Client: The target is an HNH domain-containing protein from Salinivirgaceae, possibly just one domain: MNNFKCPKCDAYLNICDQIVLAAENEIGQHGLILLHQELGNYTVDFHEKFNVTQGEKLKLYCPACHKNLTSHKTDELAHIVMEDEDGTPFEIHFSKTKGEEATYKIEGKSVEYYGISHPKYLNFFNLSAIK

My starting antibody Fv is: VH: QVQLQQSGAELVKPGASVKLSCKASGYDDTDSFFYWVKQRPGQGLEWIGEINFENGKTNFNEKFKSKATLTVDKSSSTAYMQLSSLTSEDSAVYYCTRGFHFAYWGQGTLVTVSA VL: DIQMTQSPASLSVSVGETVTITCRASENILFGVAWYQQKQGKSPQLLVYAAILLRDGVPSRFSGSGSGTQYSLKINSLQSEDFGSYYCQHYLFTQLTFGGGTKLEIK

Backbone model:
């Protein structure tokens, strides 16, 4: 089983088989979102009264330390840490936009990508990955 | 670590107003909200409202909407709550908090409304 | 608005016992529950967030559980420093509601 952590405070983000993040939508509502832990699975749970429309970019925060999780690569992506069963850490960058399926798993110079929208941000990681 | 320092105790007369402050220090890029909580002596906790210090937008518990006014000074990282038309029901400790799950609490400000 | 019903209101127990405090929400709140401890004369302190995640530095004898409308805080092997008041809180995106509190007293 993989563990997911905040890159800033190292708090674990695992809740059952999901990843918990704090979120703020464009109208200023805040709440929790629960992401599927399997990379490439874009199932998400949130309260029905948390108004998120298709194409809306969320602000995402660590639920423990409350720091912004915006990726240093681009402000369109969030950044968390994944540890595999051997304790090997990976950077996980993923789209903050509802309905945009783009995820990047990074170990050193190695990049794995997931989701139908993955080409959109590929240039932020490595010029050779564009080709 | 985020630390919240609140202004000192207030002794005020009925009908007056009071302005409480909450200064945040020791933090960097956390979420943008300051929250306020009321606790009367021997009573539980009541959420008063919140303010987004980046844009000044507020949300209130309806009970407090006409009682409390929330403002922020972004340059000093200080949130303010003004309580108006004070009555004995307003005698309480008032806390400020930060963090989505109220992770950071100030020490509280005692307000005593006495004739 | 979502109501939080916290029980029991007070509890008299001995050191070493196990305590469970419950909160029931009037509708599904999807793990949007926090638990706080408040010692006499002090500010509340966050213990549990997202219903089940322990804040760093909180002893492992504390645990949160639940889902949907039903949530609990459990204290295993109660210590003398655990006496005080405990509050649950839900957060819906424009409304925040505390439970009525549980006073935990030494027997």
């Amino acid at each position: 089983m993989n563990n997911f952590k905040c890159p800033k405070c190292d708090a674990y983000l695992n809740i059952c088989d999901q990843i918990v993040l704090a979120a703020e939508n464009e109208i200023g509502q805040h709440g929790l979102i629960l992401l599927h832990q399997e990379l490439g699975n874009y199932t998400v749970d949130f309260h029905e009264k948390f108004n998120v429309t298709q194409g809306e970019k969320l602000k995402l925060y660590c639920p423990a330390c409350h720091k912004n999780l915006t990726s240093h690569k681009t402000d369109e992506l969030a950044h968390i840490v994944m540890e595999d069963e051997d304790g090997t850490p990976f950077e996980i960058h993923f789209s903050k936009t509802k309905g945009e399926e783009a995820t990047y798993k990074i170990e050193g110079k190695s990049v794995e990508y997931y989701g139908i929208s993955h080409p959109k941000y590929l240039n932020f990681f490595n010029l050779s990955a564009i080709k | 670590q985020v630390q919240l320092q609140q202004s000192g105790a207030e002794l005020v007369k009925p009908g007056a107003s009071v302005k409480l402050s909450c200064k945040a220090s020791g933090y960097d890029d956390t979420d943008s909200f300051f929250y306020w909580v009321k606790q009367r002596p021997g009573q539980g906790l009541e959420w008063i409202g919140e303010i987004n210090f980046e844009n000044g937008k507020t949300n209130f518990n309806e009970k407090f909407k006409s009682k409390a006014t929330l403002t922020v000074d972004k340059s000093s990282s200080t949130a303010y709550m003004q309580l108006s038309s004070l009555t004995s029901e307003d005698s309480a400790v008032y806390y400020c908090t930060r963090g989505f799950h109220f992770a950071y609490w100030g020490q509280g400000t005692l307000v005593t409304v006495s004739a | 608005d979502i109501q939080m019903t916290q029980s029991p209101a007070s509890l008299s127990v001995s050191v070493g016992e196990t305590v469970t405090i419950t909160c029931r929400a009037s509708e599904n709140i999807l793990f949007g529950v926090a638990w706080y401890q408040q010692k006499q004369g002090k500010s509340p302190q966050l213990l549990v967030y997202a219903a089940i995640l322990l804040r760093d530095g909180v002893p492992s004898r504390f645990s949160g559980s639940g889902s949907g409308t039903q949530y609990s805080l459990k204290i295993n092997s109660l210590q003398s420093e655990d006496f005080g008041s405990y509050y649950c809180q839900h957060y819906l995106f424009t409304q925040l509601t505390f439970g009525g509190g549980t006073k935990l007293e030494i027997k």

Where does it sit?

Consultant: Across target strands carrying V20, H30 and L32, and loops carrying I15, H47 and H66. Numbering is sequential along each chain; antibody residues are marked VH or VL, and unmarked ones are the target's. All structures and binding changes here are computed, with no measurement to confirm them.

Client: What about VL I29E and VL A50P?

Consultant: VL I29 grazes H47, and VL A50 rests on V20. Predicted binding is weaker. The proline adds L32 and P63, but VH Y35 and VL Y91 lose their packing, suggesting that neighbors are displaced.

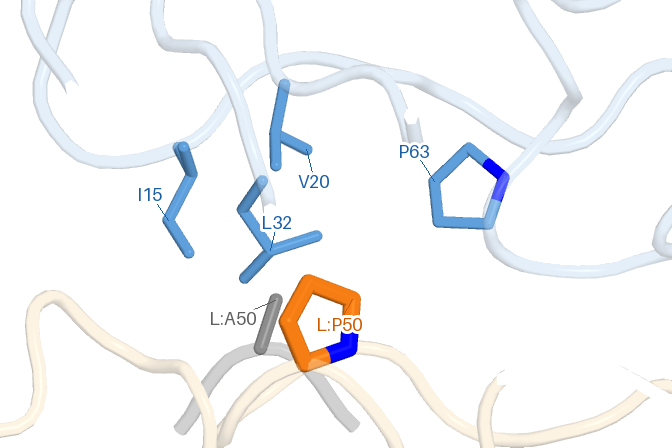
VL A50P near V20, L32 and P63, with the old side chain gray, the new orange and target residues blue. These views use one predicted model apiece and draw its polar contacts as dashes; the text counts only contacts that most of the models share.

Client: And VH D29N, F33L and N52P with VL N28R?

Consultant: VH D29 and VL N28 make backbone hydrogen bonds to N68 and H47 respectively; VH F33 lies against E24 and H30; VH N52 has no stable contact. The calculation disfavors the set. The N68 bond and E24 packing disappear, and either loss could contribute.

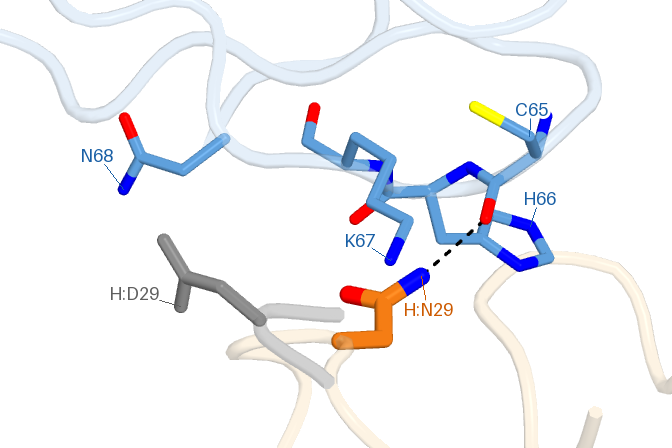
VH D29N with H66, K67 and N68.

Client: VH K57R with VL F93Y?

Consultant: VH K57 brushes I27, while VL F93 meets Q29, H47, K49 and F50. Predicted binding is essentially unchanged, so neither is kept. The tyrosine trades H47 and F50 for a backbone bond with H30, perhaps an even exchange.

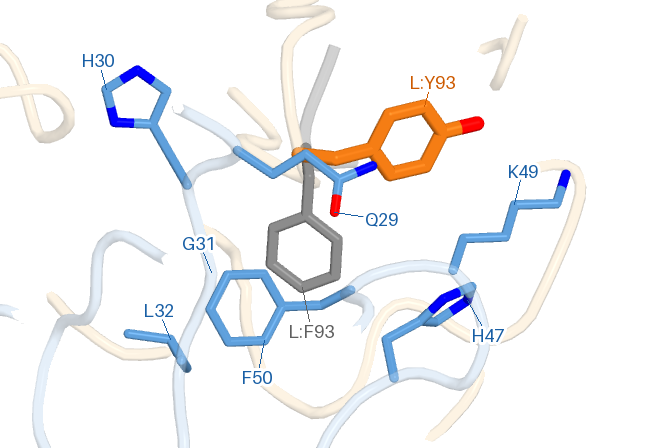
VL F93Y with H30, H47 and F50.

Client: VH K57Y with VL L92V?

Consultant: Besides that lysine near I27, this replaces a CDR-L3 leucine lying on H47. Predicted binding is stronger, and this becomes the best design so far. The tyrosine covers I27 and G28; the valine keeps H47 and adds a backbone bond with L32. Together they plausibly outweigh a lost salt bridge to K49.

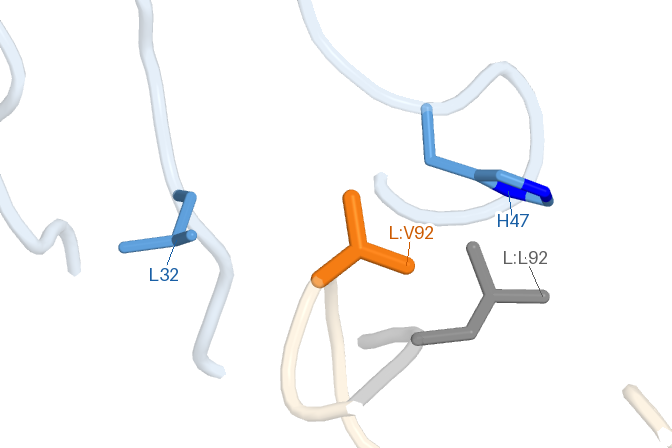
VL L92V with L32 and H47, the old binder overlaid on the new pose.

Client: From there, VH D28P with VL L30F, I52V and V92I?

Consultant: VH D28 hydrogen-bonds to K67, VL L30 touches F46, VL I52 touches I15, and VL V92 holds L32 and H47. Predicted binding is sharply reduced. The bonds to K67 and L32 both vanish, which the phenylalanine's added H47 contact apparently cannot offset.

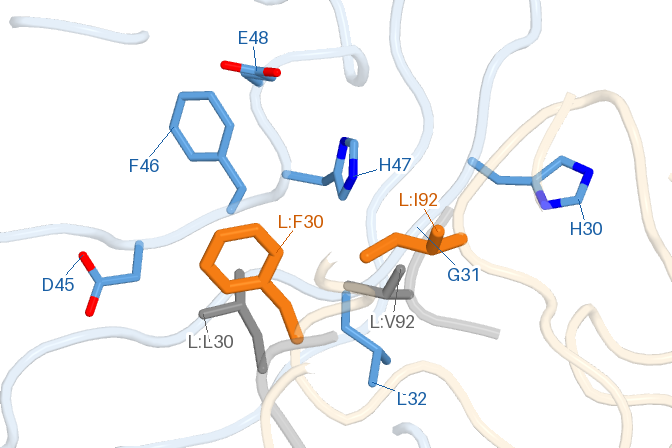
VL L30F and V92I with L32, F46 and H47.

Client: How do VH F100Y and VL G32S fare?

Consultant: VH F100, in CDR-H3, sits against A22, H30 and H66; VL G32 skims L32. They are expected to hurt badly. The tyrosine hydrogen-bonds to the L32 backbone while VL V92 loses its bond there, so the hydroxyl may compete for that spot.

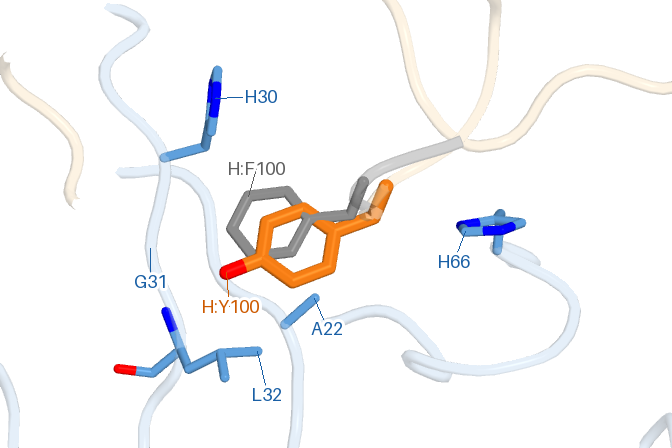
VH F100Y with A22, H30, L32 and H66.

Client: VH F34M and H101F?

Consultant: VH F34 has no lasting contact; VH H101 hydrogen-bonds to the P63 backbone and touches A64 and H66. The pair is predicted to be tolerated, without gain, and is left out. Phenylalanine packs against L32 and P63, possibly compensating for lost hydrogen bonding.

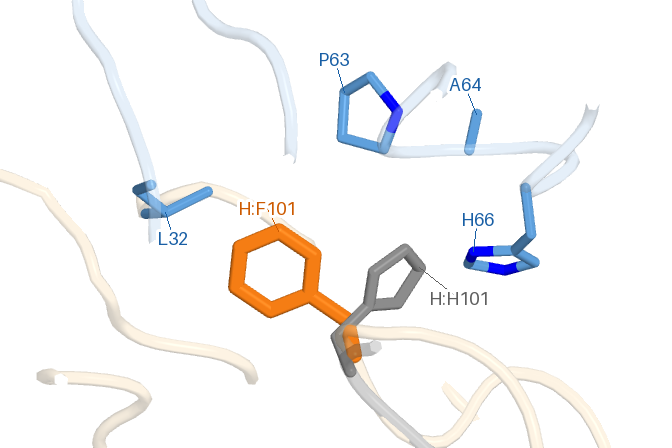
VH H101F with L32, P63, A64 and H66.

Client: VH Y35S and E50R with VL F31L and G32T?

Consultant: VH Y35 and E50 both contact H30, the glutamate through a hydrogen bond. VL F31 covers I15 and C16, and VL G32 is near L32. This is predicted to be very damaging. The threonine packs on L32, but both H30 partners largely let go and the leucine misses C16, probably weakening two patches at once.

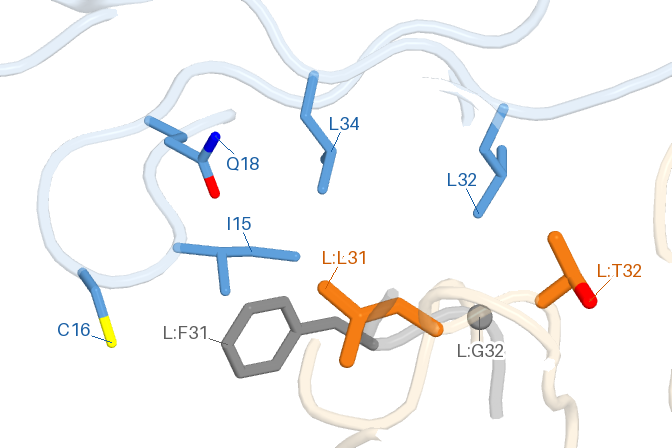
VL F31L and G32T with I15, C16 and L32.

Client: VL F31V and T94R?

Consultant: VL F31 covers I15 and C16; VL T94 hydrogen-bonds to the H30 backbone. Predicted binding is reduced. Valine reaches only L34, and arginine merely grazes Q29, so lost packing and lost bonds are both plausible causes.

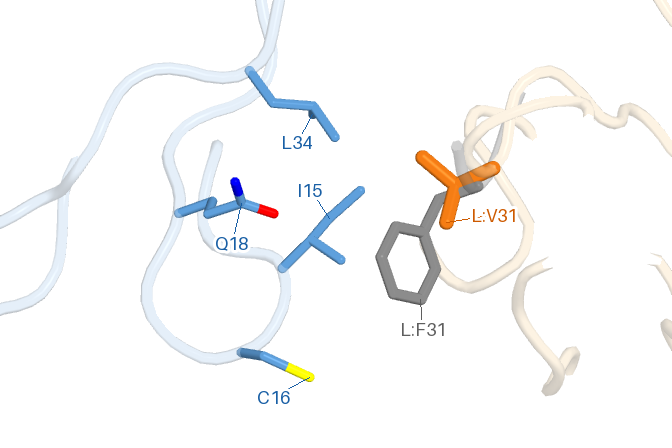
VL F31V with I15, C16 and L34.

Client: VH D29W, D31Q and Y35R with VL V92I?

Consultant: VH D29 pairs with K8 and N68, VH D31 with Y61 and H66, VH Y35 with H30, and VL V92 with L32 and H47. The calculation disfavors this. All three VH positions loosen or detach, and isoleucine again lacks the L32 backbone bond, leaving several possible explanations.

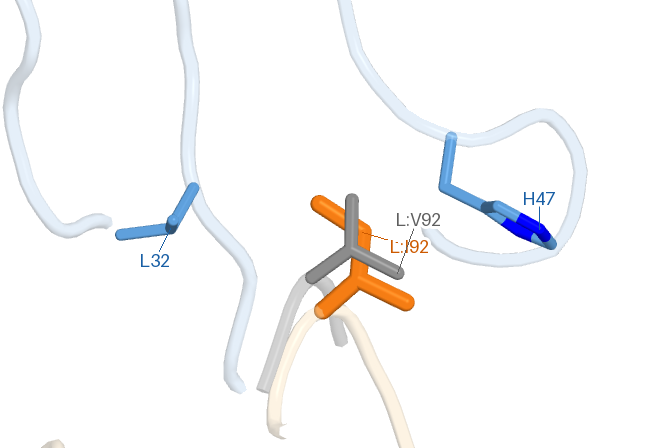
VL V92I with L32 and H47.

Client: VL F31V with VL V92W?

Consultant: These replace the ring on I15 and C16 and the valine on L32 and H47. Predicted binding is much weaker. Tryptophan keeps the backbone bond and reaches F46, but VL L30 loses F46, hinting at crowding. The new valine also misses C16.

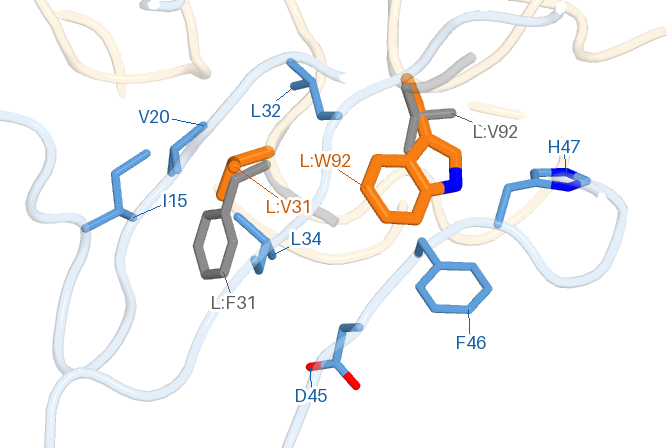
VL V92W and F31V with I15, L32, F46 and H47.

Client: VH S32T, F33P, H101F and A103D?

Consultant: VH S32 brushes E24 and Y61, VH F33 meets E24 and H30, VH H101 contacts P63, A64 and H66, and VH A103 touches H66. The calculation favors the set, making it the best design so far. Threonine packs against H66, aspartate hydrogen-bonds to it, proline keeps H30 and phenylalanine finds L32. VH D31, N55 and Y57 gain hydrogen bonds too. This polar network may explain the gain, though no substitution is isolated.

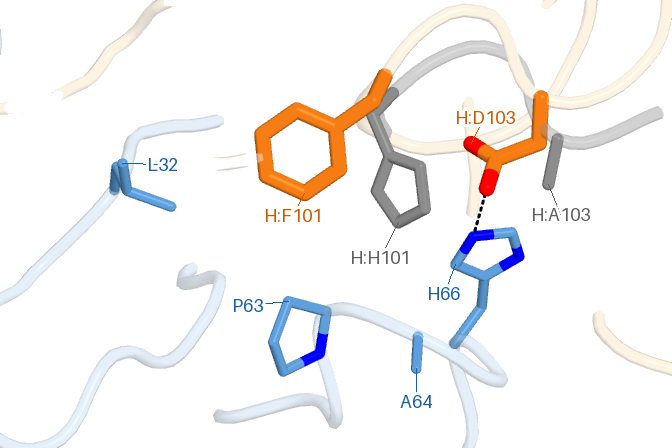
VH H101F and A103D with L32, P63 and H66.

Client: On that design, VH N55T and VL F31L?

Consultant: VH N55 bonds to the I27 backbone, and VL F31 now spans I15, C16 and L34. They are expected to hurt. Threonine loses the bond and leucine retains only I15; both may lack the reach.

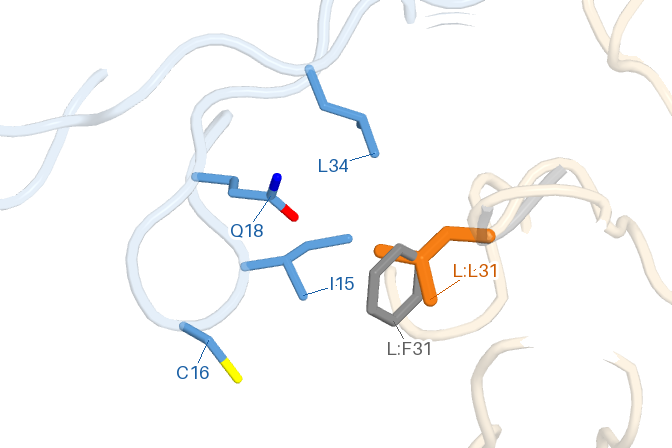
VL F31L with I15, C16 and L34.

Client: VH Y27T and Y57H with VL L30W and F31W?

Consultant: VH Y27 bonds to H66, and VH Y57 to Q29 while covering I27. VL L30 touches F46 and H47; VL F31 spans I15, C16 and L34. Predicted binding drops. Both tryptophans pack broadly, but both tyrosine hydrogen bonds go, so the cost may lie in VH.

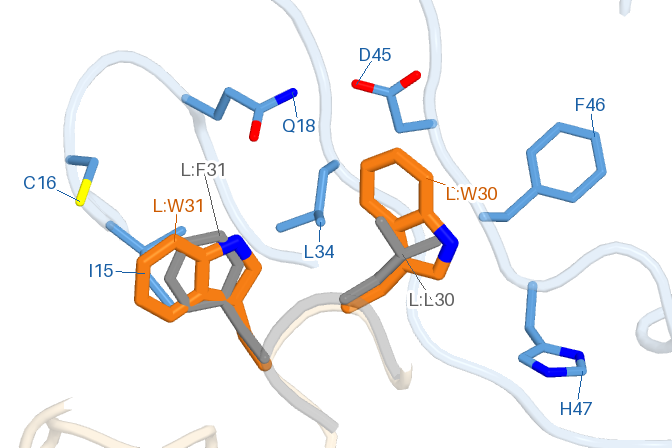
VL F31W and L30W with I15, L34, D45 and H47.

Client: VH Y57F and F100N?

Consultant: VH Y57 holds I27 and Q29; VH F100 contacts A22, H30, Y61 and H66. The calculation strongly disfavors them. Without its hydroxyl, VH 57 loses Q29. Asparagine bonds to C62 and H66 but abandons H30 and Y61, suggesting that polar bonds are a poor replacement for ring packing here.

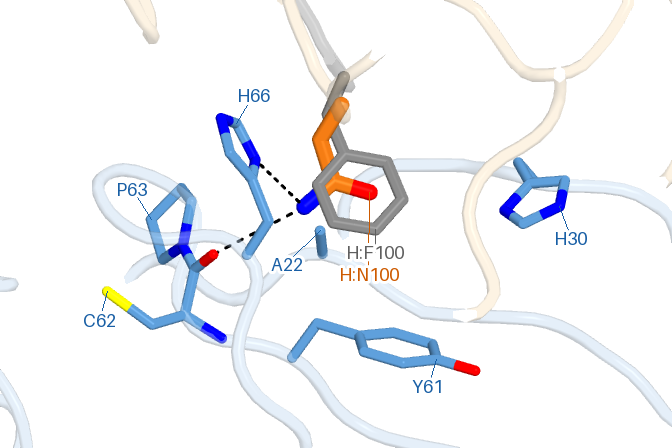
VH F100N with A22, H30, C62 and H66.

Client: VL Y91N and T94D?

Consultant: Neither CDR-L3 residue holds a stable contact at this stage. The pair is predicted to be advantageous and joins the best design so far. Asparagine only grazes L32 and aspartate makes no steady contact, so direct contacts do not explain it. VH F100 shifts from Y61 and H66 toward G31 and L32, perhaps using freed space.

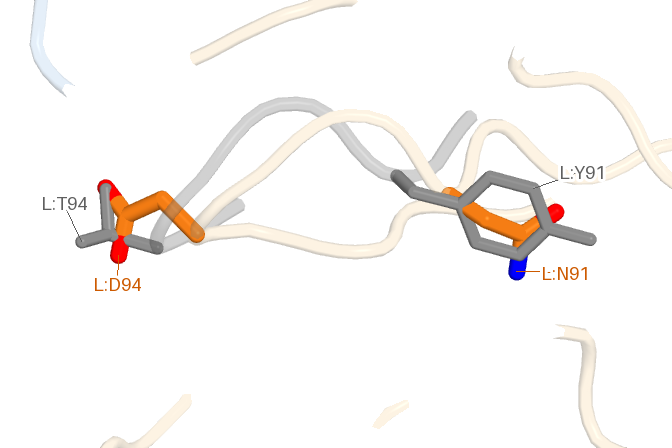
VL Y91N and T94D, with no target residue near enough to draw.

Client: Then VH F101L with VL I29F, L30Y and F93Y?

Consultant: VH F101 lies on L32 and P63, VL I29 has no stable contact, VL L30 meets D45 and F46, and VL F93 meets Q29, H47, K49 and F50. Predicted binding is weaker. All three new rings touch H47, possibly crowding it, while leucine loses P63 and VH F100 leaves G31 and L32.

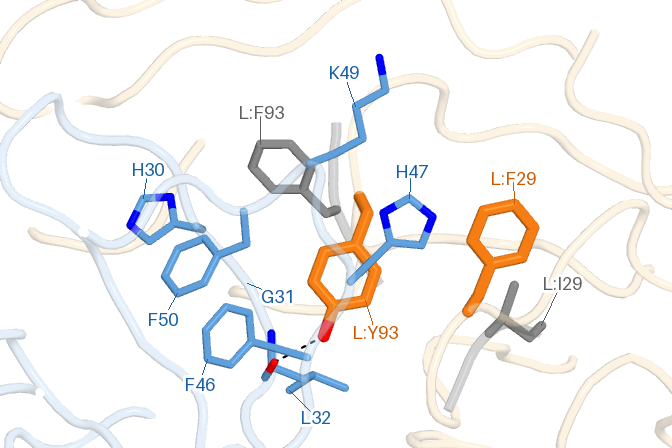
VL F93Y and I29F with L32, F46, H47 and F50.

Client: Which design comes out best overall?

Consultant: The one with VH S32T, F33P, K57Y, H101F and A103D plus VL Y91N, L92V and T94D. Its predicted binding is far stronger than at the start, with a confidently modelled interface: VH: QVQLQQSGAELVKPGASVKLSCKASGYDDTDTPFYWVKQRPGQGLEWIGEINFENGYTNFNEKFKSKATLTVDKSSSTAYMQLSSLTSEDSAVYYCTRGFFFDYWGQGTLVTVSA VL: DIQMTQSPASLSVSVGETVTITCRASENILFGVAWYQQKQGKSPQLLVYAAILLRDGVPSRFSGSGSGTQYSLKINSLQSEDFGSYYCQHNVFDQLTFGGGTKLEIK

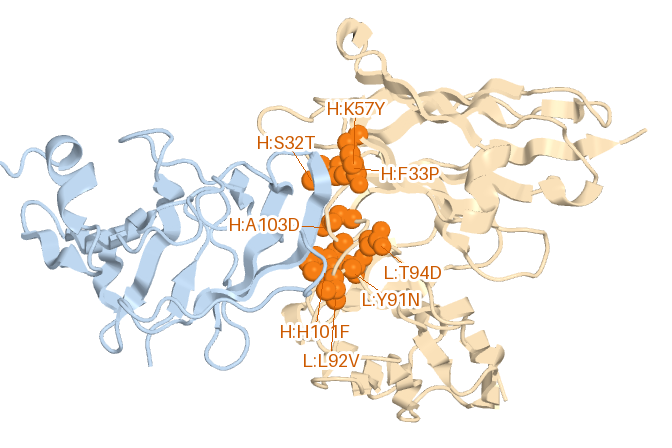
The whole final complex, target pale blue and binder pale orange, with changed side chains as orange spheres.

Client: What does this target want from a binder?

Consultant: The predictions favor a nonpolar center: phenylalanines at VH 100 and 101 over A22, H30, L32 and P63, and a compact VL V92 bonded to the L32 backbone. On the flanks, they favor phenylalanine at VL 31 for I15 and C16, and at VL 93 for H47 and F50. Around these go hydrogen-bonding side chains: VH D31 for Y61, VH N52 for E24, VH N55 for I27, VH Y57 for Q29 and VH D103 for H66.

They argue against polar groups at VH 100, larger residues at VL 92, shrinking VL 31, stripping H30 of its partners and piling rings around H47. Since substitutions always come in groups, each single-position preference remains an inference.